Interviewer: The target is an anti-sigma factor antagonist from Chloroflexota.

Target sequence: MKIEVETIQAPVTISVISLIGELDASNYLTLVEKAADLYQLGTRNLLIDLSQVPFMASSGLVAFHRVALIMREESPAESEDQWNPMRAIAHEVQSESGQDRHCKLLNPQSRVAQTLQVTGFDKILAIYFDREEALASFS

Starting minibinder sequence: SSSESSEDGFKLAKKFLKQFREYLERQAEKNADEDDDDEDEEEEVKEIIKEQVEDMAEFLIVELKRRQ

Backbone model:
Amino acid sequence: MKIEVETIQAPVTISVISLIGELDASNYLTLVEKAADLYQLGTRNLLIDLSQVPFMASSGLVAFHRVALIMREESPAESEDQWNPMRAIAHEVQSESGQDRHCKLLNPQSRVAQTLQVTGFDKILAIYFDREEALASFS
Amino acid sequence: SSSESSEDGFKLAKKFLKQFREYLERQAEKNADEDDDDEDEEEEVKEIIKEQVEDMAEFLIVELKRRQ
């Protein structure tokens, strides 16, 4: 999996991360590390472009959630949730507290989009199918 | 330590997979509140749930072994 980054000033700083290739357990930490690096450089808003991701394993959901936590200045729990990250995701979905303001998804392909819907992940990270609409949503 | 860690790891993974499957089934019930006779769509949702549970099982086993 390759990662490309474009950082935009409009009117807030937004980093657009484009993923190219399959997202799975062998490479999901690379995305998390990139987001941490961008956070250290000042990024607080992240748009993850999924248009070139033909396949996403469950570890992709773990990656997106950890990226959102980084942008919110939160850490994964050190307890049982560290071993079952989907429990933390499920709790957030069930809380119905609304979608994350700092991390959003763009242009998932059909199967990936279905997976996001079935898991309820679309209730915690907003999904856009138009780049300009996605960028405007951060303001 | 390794034999005890292996048994605890599989126990933990089984517990979490049961919780994960139950969560996905609950989400599927919420999304099926609009009655749609499209059996192909129901089957696709069931296939996605199965795949996600299997993928999570693999992830959890690898992650737990990494920590040993």

Designer: All structures and binding effects here are computed with a model, not measured.

Interviewer: What does L12→R, in the binder's first helix, do?

Designer: Predicted binding is unchanged, so the starting design remains the baseline. Leucine rests against the target's W83, and so does arginine, whose long stem can probably serve as a similar surface for the ring.

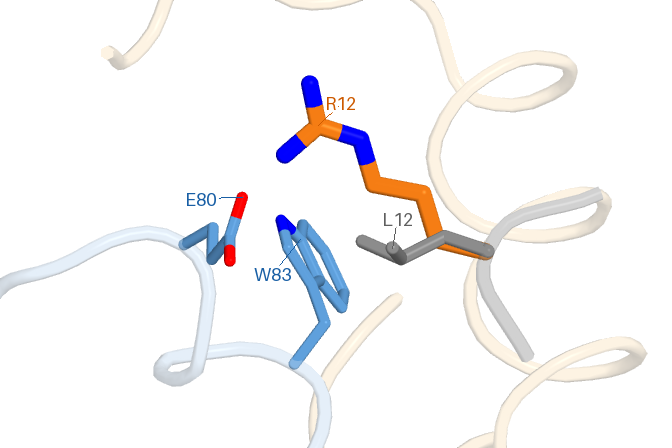
L12→R near the target's E80 and W83, with the old side chain in gray, the new one in orange and target residues in blue. Only one of the repeated predictions is pictured each time, with dashes for its possible hydrogen bonds; the discussion ignores those that don't recur across predictions.

Interviewer: And I48→M, in the second helix?

Designer: That is predicted to impair binding. Isoleucine nestles against the target's R111, Q114, T115 and V118, whereas the mutant cannot be placed reliably. Methionine is also hydrophobic, so the compact, branched shape of isoleucine may be what matters.

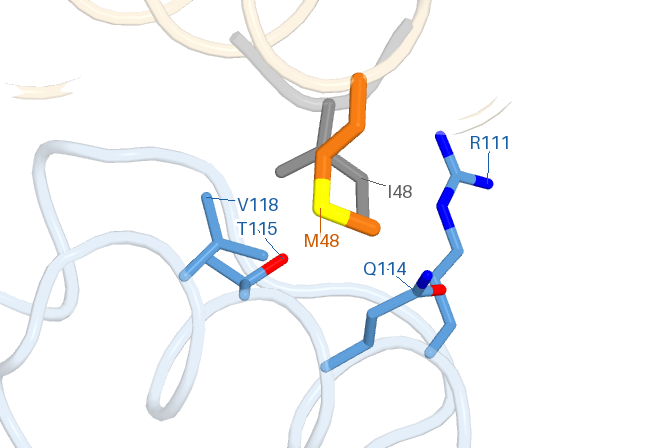
I48→M with the target's R111, Q114, T115 and V118.

Interviewer: How does L24→Q fare?

Designer: Predicted affinity decreases. This first-helix leucine lies against the target's T119, and with glutamine the binding arrangement becomes uncertain. A polar amide is plausibly a poor substitute for leucine's nonpolar tip.

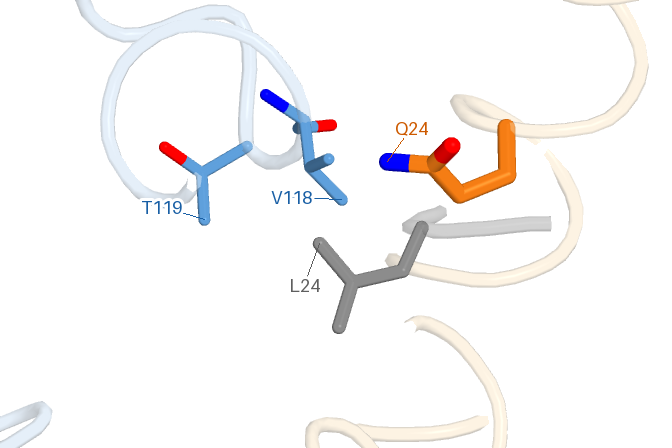
L24→Q, overlaid on the earlier design's pose, with the target's V118 and T119.

Interviewer: What about F16→A?

Designer: Predicted binding is improved, and this mutant becomes the baseline. Phenylalanine contacts the target's E80, W83 and N84, while alanine retains only N84. However, the binder's Q19 gains a hydrogen bond to N84, and its E63 gains one to the target's Y28. Removing the bulky ring may let the helices settle more comfortably.

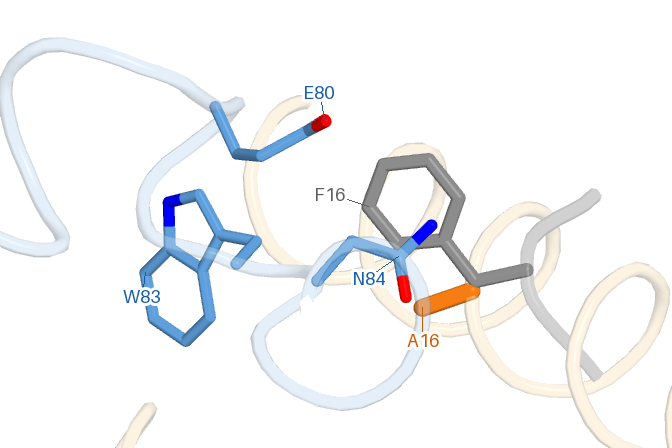
F16→A with the target's E80, W83 and N84.

Interviewer: Next is D55→V, in the second helix.

Designer: Predicted binding is reduced. The aspartate sits against the target's A57 and S58, and the valine mutant has no dependable placement. Valine branches close to the backbone and its side chain cannot form hydrogen bonds, either of which could be awkward here.

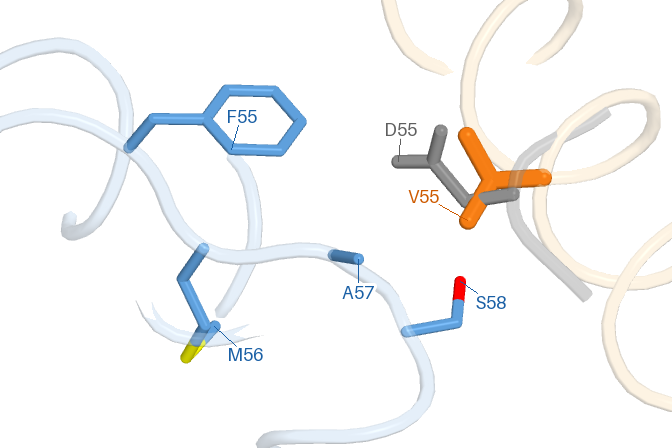
The binder's D55→V with the target's F55, M56, A57 and S58.

Interviewer: Does E63→M make a difference?

Designer: Predicted affinity stays about level, and the baseline stands. The glutamate, on the second helix, hydrogen-bonds to the target's Y28 and leans on W83. Methionine only grazes W83, which suggests that the recently gained bond to Y28 is dispensable.

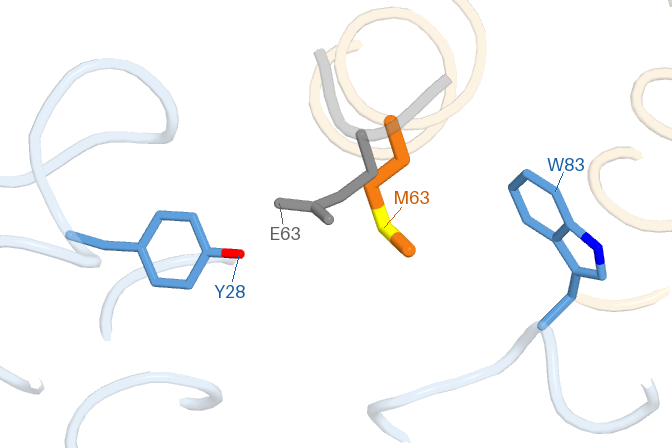
E63→M with the target's Y28 and W83.

Interviewer: What happens with K30→H?

Designer: Predicted binding is unchanged. This first-helix lysine just brushes the target's E96, and histidine makes no lasting contact, so the position looks peripheral. Elsewhere, the binder's I48 gains contact with the target's T115 while its E63 lets go of Y28 and W83. The mutation is not kept.

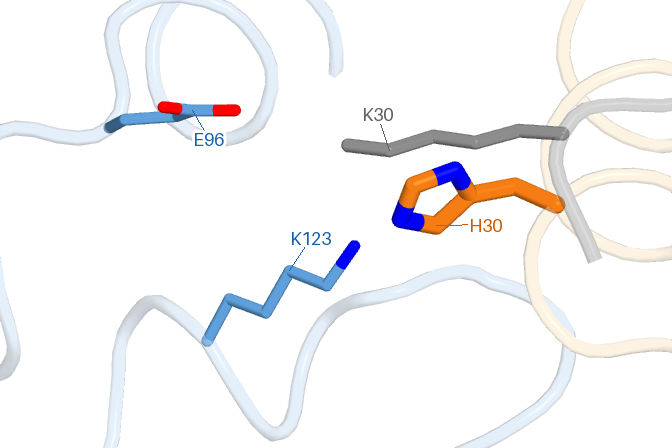
K30→H with the target's E96 and K123.

Interviewer: And Q19→H?

Designer: It leaves predicted affinity much the same, so glutamine stays. Its hydrogen bond to the target's N84 gives way to a faint touch from histidine. That bond also appeared with F16→A, but it seems unlikely to explain that gain on its own.

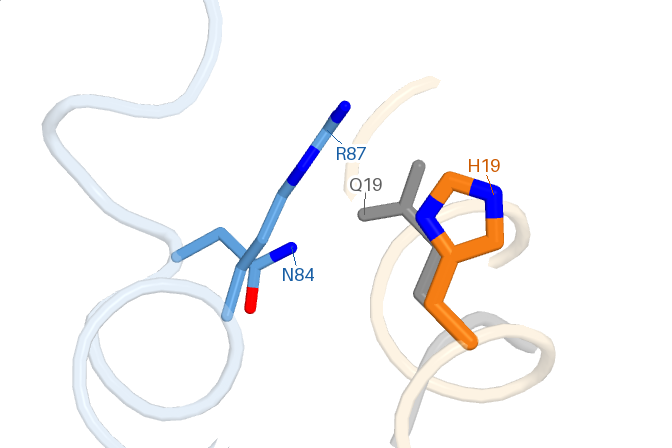
Q19→H with the target's N84 and R87.

Interviewer: What follows from F20→E, one residue along?

Designer: The mutation is predicted to impair binding. Glutamate still reaches the target's M86, but it offers a charged group where phenylalanine offers a nonpolar ring, probably a poor match for methionine. Other contacts go too: the binder's Q19 loses its bond to N84, its Y23 no longer lies against T119, and its M56 parts from the target's S58.

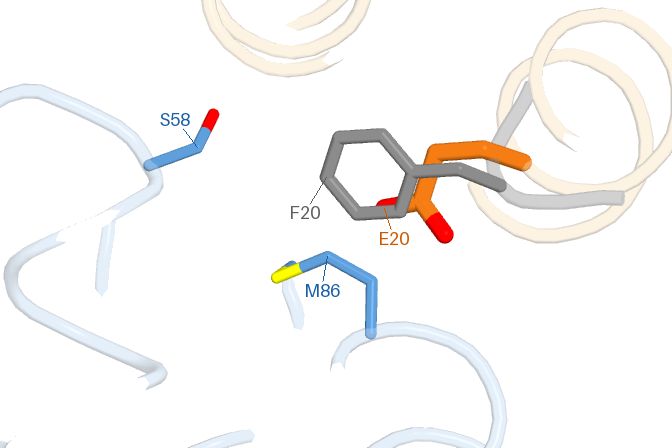
F20→E with the target's S58 and M86.

Interviewer: How about L24→Y?

Designer: Predicted affinity decreases sharply. Leucine's contact with the target's T119 is replaced by no trustworthy arrangement at all. Considering both glutamine and tyrosine, I infer that this spot favors a nonpolar side chain of moderate size.

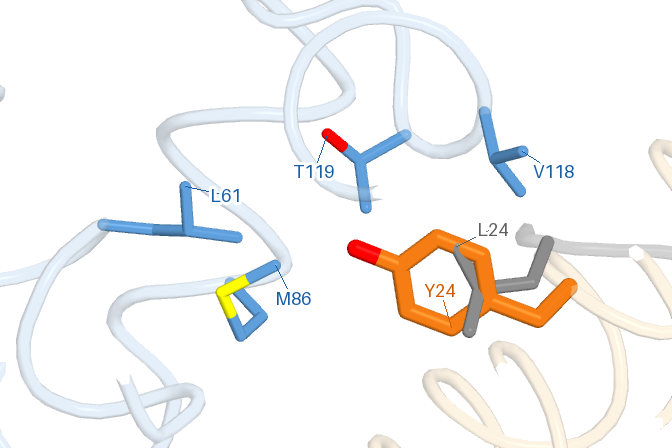
L24→Y with the target's L61, M86, V118 and T119.

Interviewer: What does R67→Q do, at the end of the second helix?

Designer: Predicted binding holds steady, and the baseline is retained. Arginine hydrogen-bonds to both the backbone and side chain of the target's Q82, and rests against Q82 and W83. Glutamine keeps only W83, and the binder's E63 slips off that ring. Bonds at this end may add little because water can satisfy the same groups.

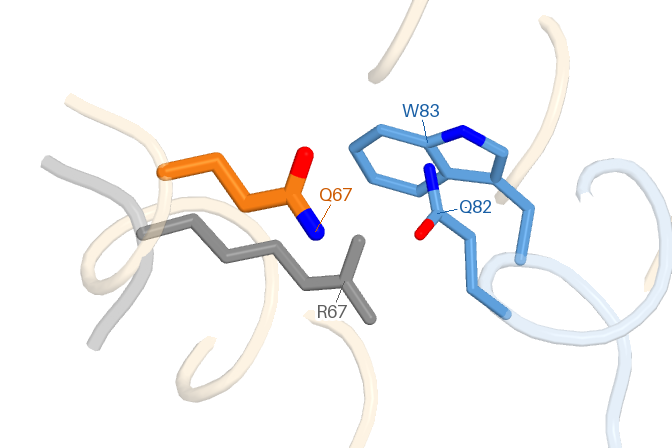
R67→Q with the target's Q82 and W83.

Interviewer: And L12→E?

Designer: There is no appreciable change in predicted binding, so leucine stays. Glutamate gives up the contact with the target's W83 and finds no stable replacement. With either charge tolerated here, that contact appears to contribute little.

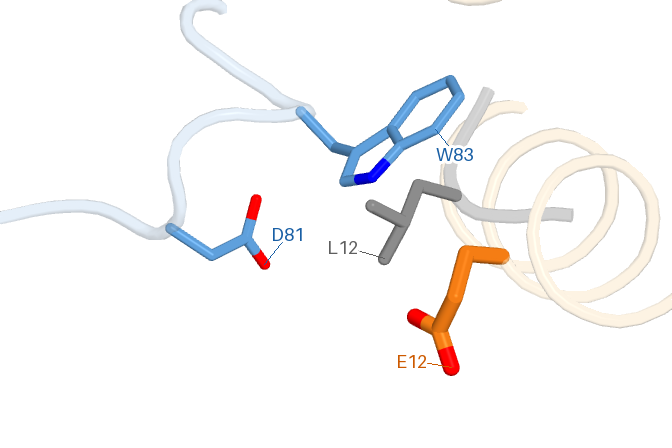
L12→E with the target's D81 and W83.

Interviewer: What comes of D55→S?

Designer: Predicted affinity increases, making this the new baseline. Serine keeps aspartate's contact with the target's A57 and adds hydrogen bonds to the backbone and side chain of S58. The binder's Q52 also gains a bond to the backbone of the target's M56, and its I48 comes against T115. A small hydroxyl seems to fit where aspartate makes no such bonds and valine's side chain cannot.

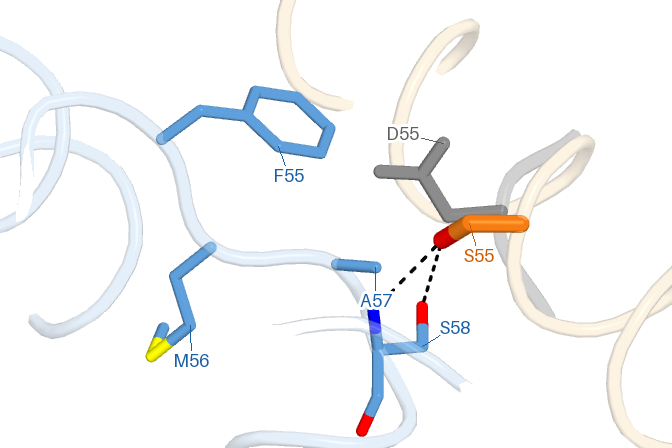
The binder's D55→S with the target's F55, M56, A57 and S58.

Interviewer: What about the binder's M56→K?

Designer: Predicted binding is greatly reduced. This second-helix methionine lies against the target's S58 and M86, and the lysine mutant cannot be positioned with confidence. The likely cost is burying a positive charge with no acidic partner.

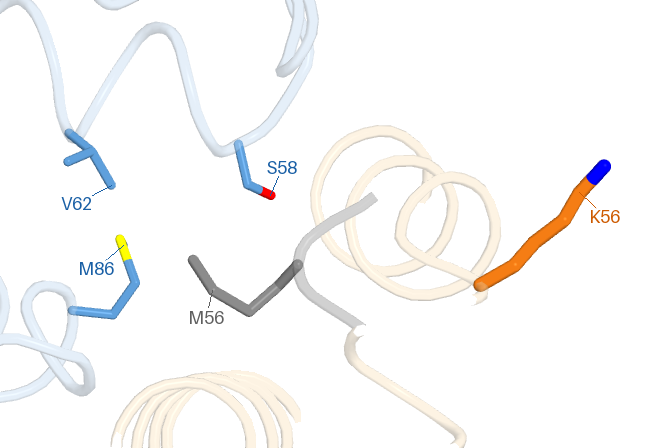
The binder's M56→K, overlaid on the earlier design's pose, with the target's S58, V62 and M86.

Interviewer: How does Q27→R turn out, in the first helix?

Designer: It is predicted to improve binding and joins the baseline. By now glutamine only skims the target's V93, V118, T119, G120 and K123. Arginine hydrogen-bonds to the backbone of Q117 and V118 and lies along T119 and G120, while the binder's R67 gains contact with Q82. The target has a helix ending here, and its free carbonyl oxygens should suit arginine's long reach and positive charge.

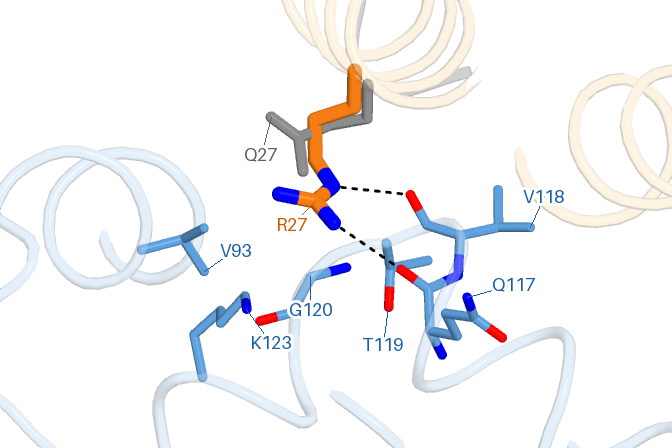
Q27→R with the target's V93, Q117, V118, T119, G120 and K123.

Interviewer: And I48→W?

Designer: A large drop in affinity is predicted. Tryptophan hydrogen-bonds to the target's T115 and touches T115, V118 and T119, but abandons isoleucine's contacts with R111 and Q114. The binder's L24, R27 and V45 lose their hold on T119, G120 and V118, respectively, and R27 ends up near the target's like-charged K123. The ring probably crowds its neighbors. As with methionine, being hydrophobic seems insufficient without the shape to fit.

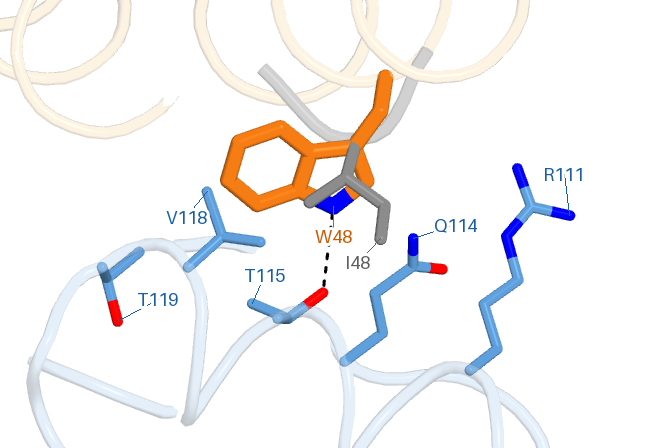
I48→W with the target's R111, Q114, T115, V118 and T119.

Interviewer: What is the effect of the binder's M56→F?

Designer: Predicted binding is improved, and the mutation is carried forward. Phenylalanine preserves methionine's contacts with the target's S58 and M86 and extends to P85, although the binder's R67 no longer rests against Q82. Aromatic rings often sit well against proline and methionine. Taken with the lysine result, this points to a nonpolar site with room for a ring.

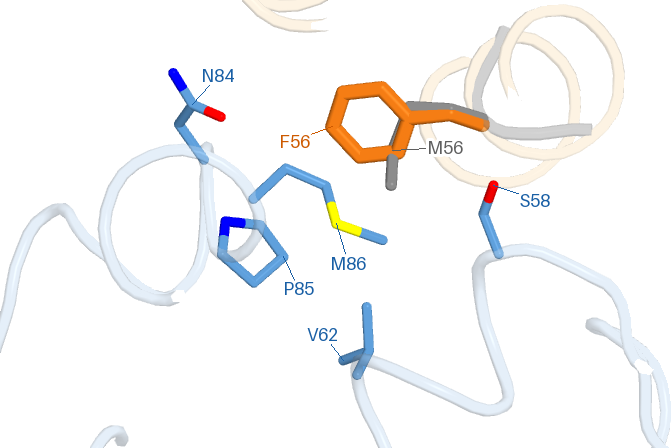
The binder's M56→F with the target's S58, V62, N84, P85 and M86.

Interviewer: What does V45→K bring, in the second helix?

Designer: Predicted affinity is essentially unchanged, so valine remains. Both side chains touch the target's V118, and the binder's A13 picks up contact with W83. Lysine can presumably lay its stem against V118 while leaving its charge in water.

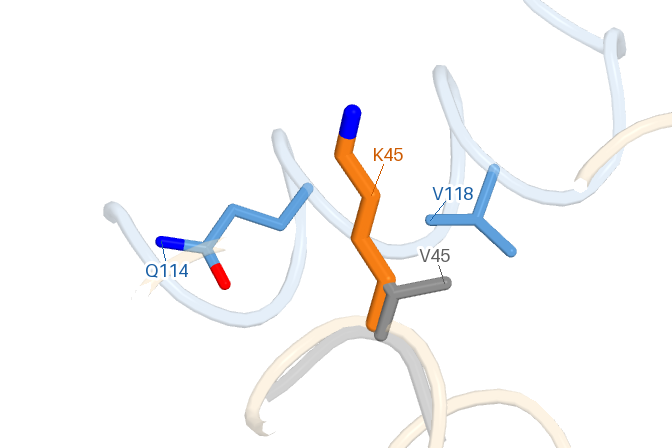
V45→K with the target's Q114 and V118.

Interviewer: And Y23→F, in the first helix?

Designer: Predicted binding is about the same, and the baseline keeps tyrosine. Tyrosine contacts the target's A90, Q94 and T119 and hydrogen-bonds to the T119 backbone. Phenylalanine keeps A90 and Q94 but trades T119 for V93. Meanwhile, the binder's A13 meets W83 and its F56 loses P85. The hydroxyl looks optional, perhaps because the changes offset each other.

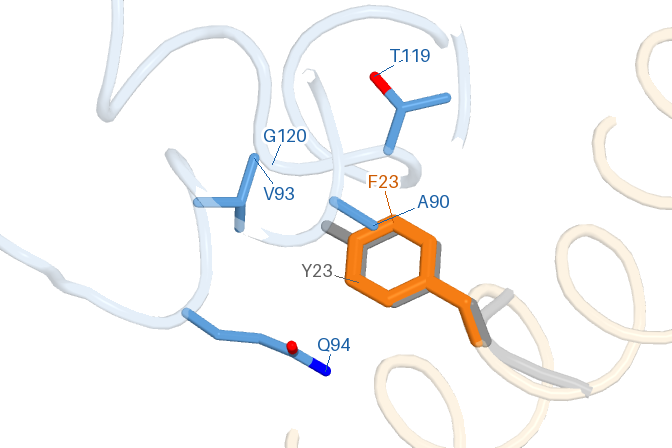
Y23→F with the target's A90, V93, Q94, T119 and G120.

Interviewer: Which design comes out best overall?

Designer: The one carrying F16→A + Q27→R + D55→S + M56→F. Its predicted binding is far better than the starting design's, and its interface is modelled with confidence.

Final sequence: SSSESSEDGFKLAKKALKQFREYLERRAEKNADEDDDDEDEEEEVKEIIKEQVESFAEFLIVELKRRQ

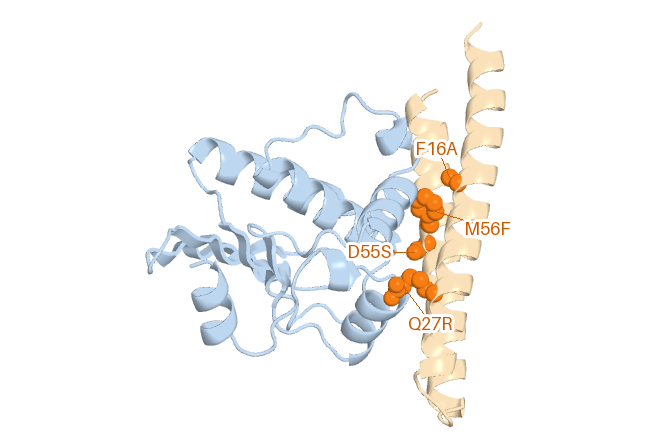
The whole final complex, with the target in pale blue, the binder in pale orange and side chains that differ from the start as orange spheres.

Interviewer: So what does this target want from a binder?

Designer: The predictions favor well-fitted nonpolar side chains in two areas. Near the target's P85 and M86, they favor phenylalanine at binder positions 20 and 56. Along the target's stretch from R111 to T119, they favor leucine at binder position 24 and isoleucine at 48.

They also favor polar groups that reach the target's backbone: a small serine at binder position 55 for S58, and a long arginine at 27 for Q117 and V118. At binder position 16, alanine is preferred to a bulky ring. The binder's Q52 and F59, and the salt bridges from its E47 and E51 to the target's R111, also feature in the final interface, but their importance is untested.

Binder positions 12, 19, 23, 30, 45, 63 and 67 tolerate the substitutions tried, even where a hydrogen bond is lost. What the predictions disfavor is glutamate at 20, lysine at 56, valine at 55, and changing the size or polarity of the closely fitted side chains at 24 and 48, especially to a large aromatic ring.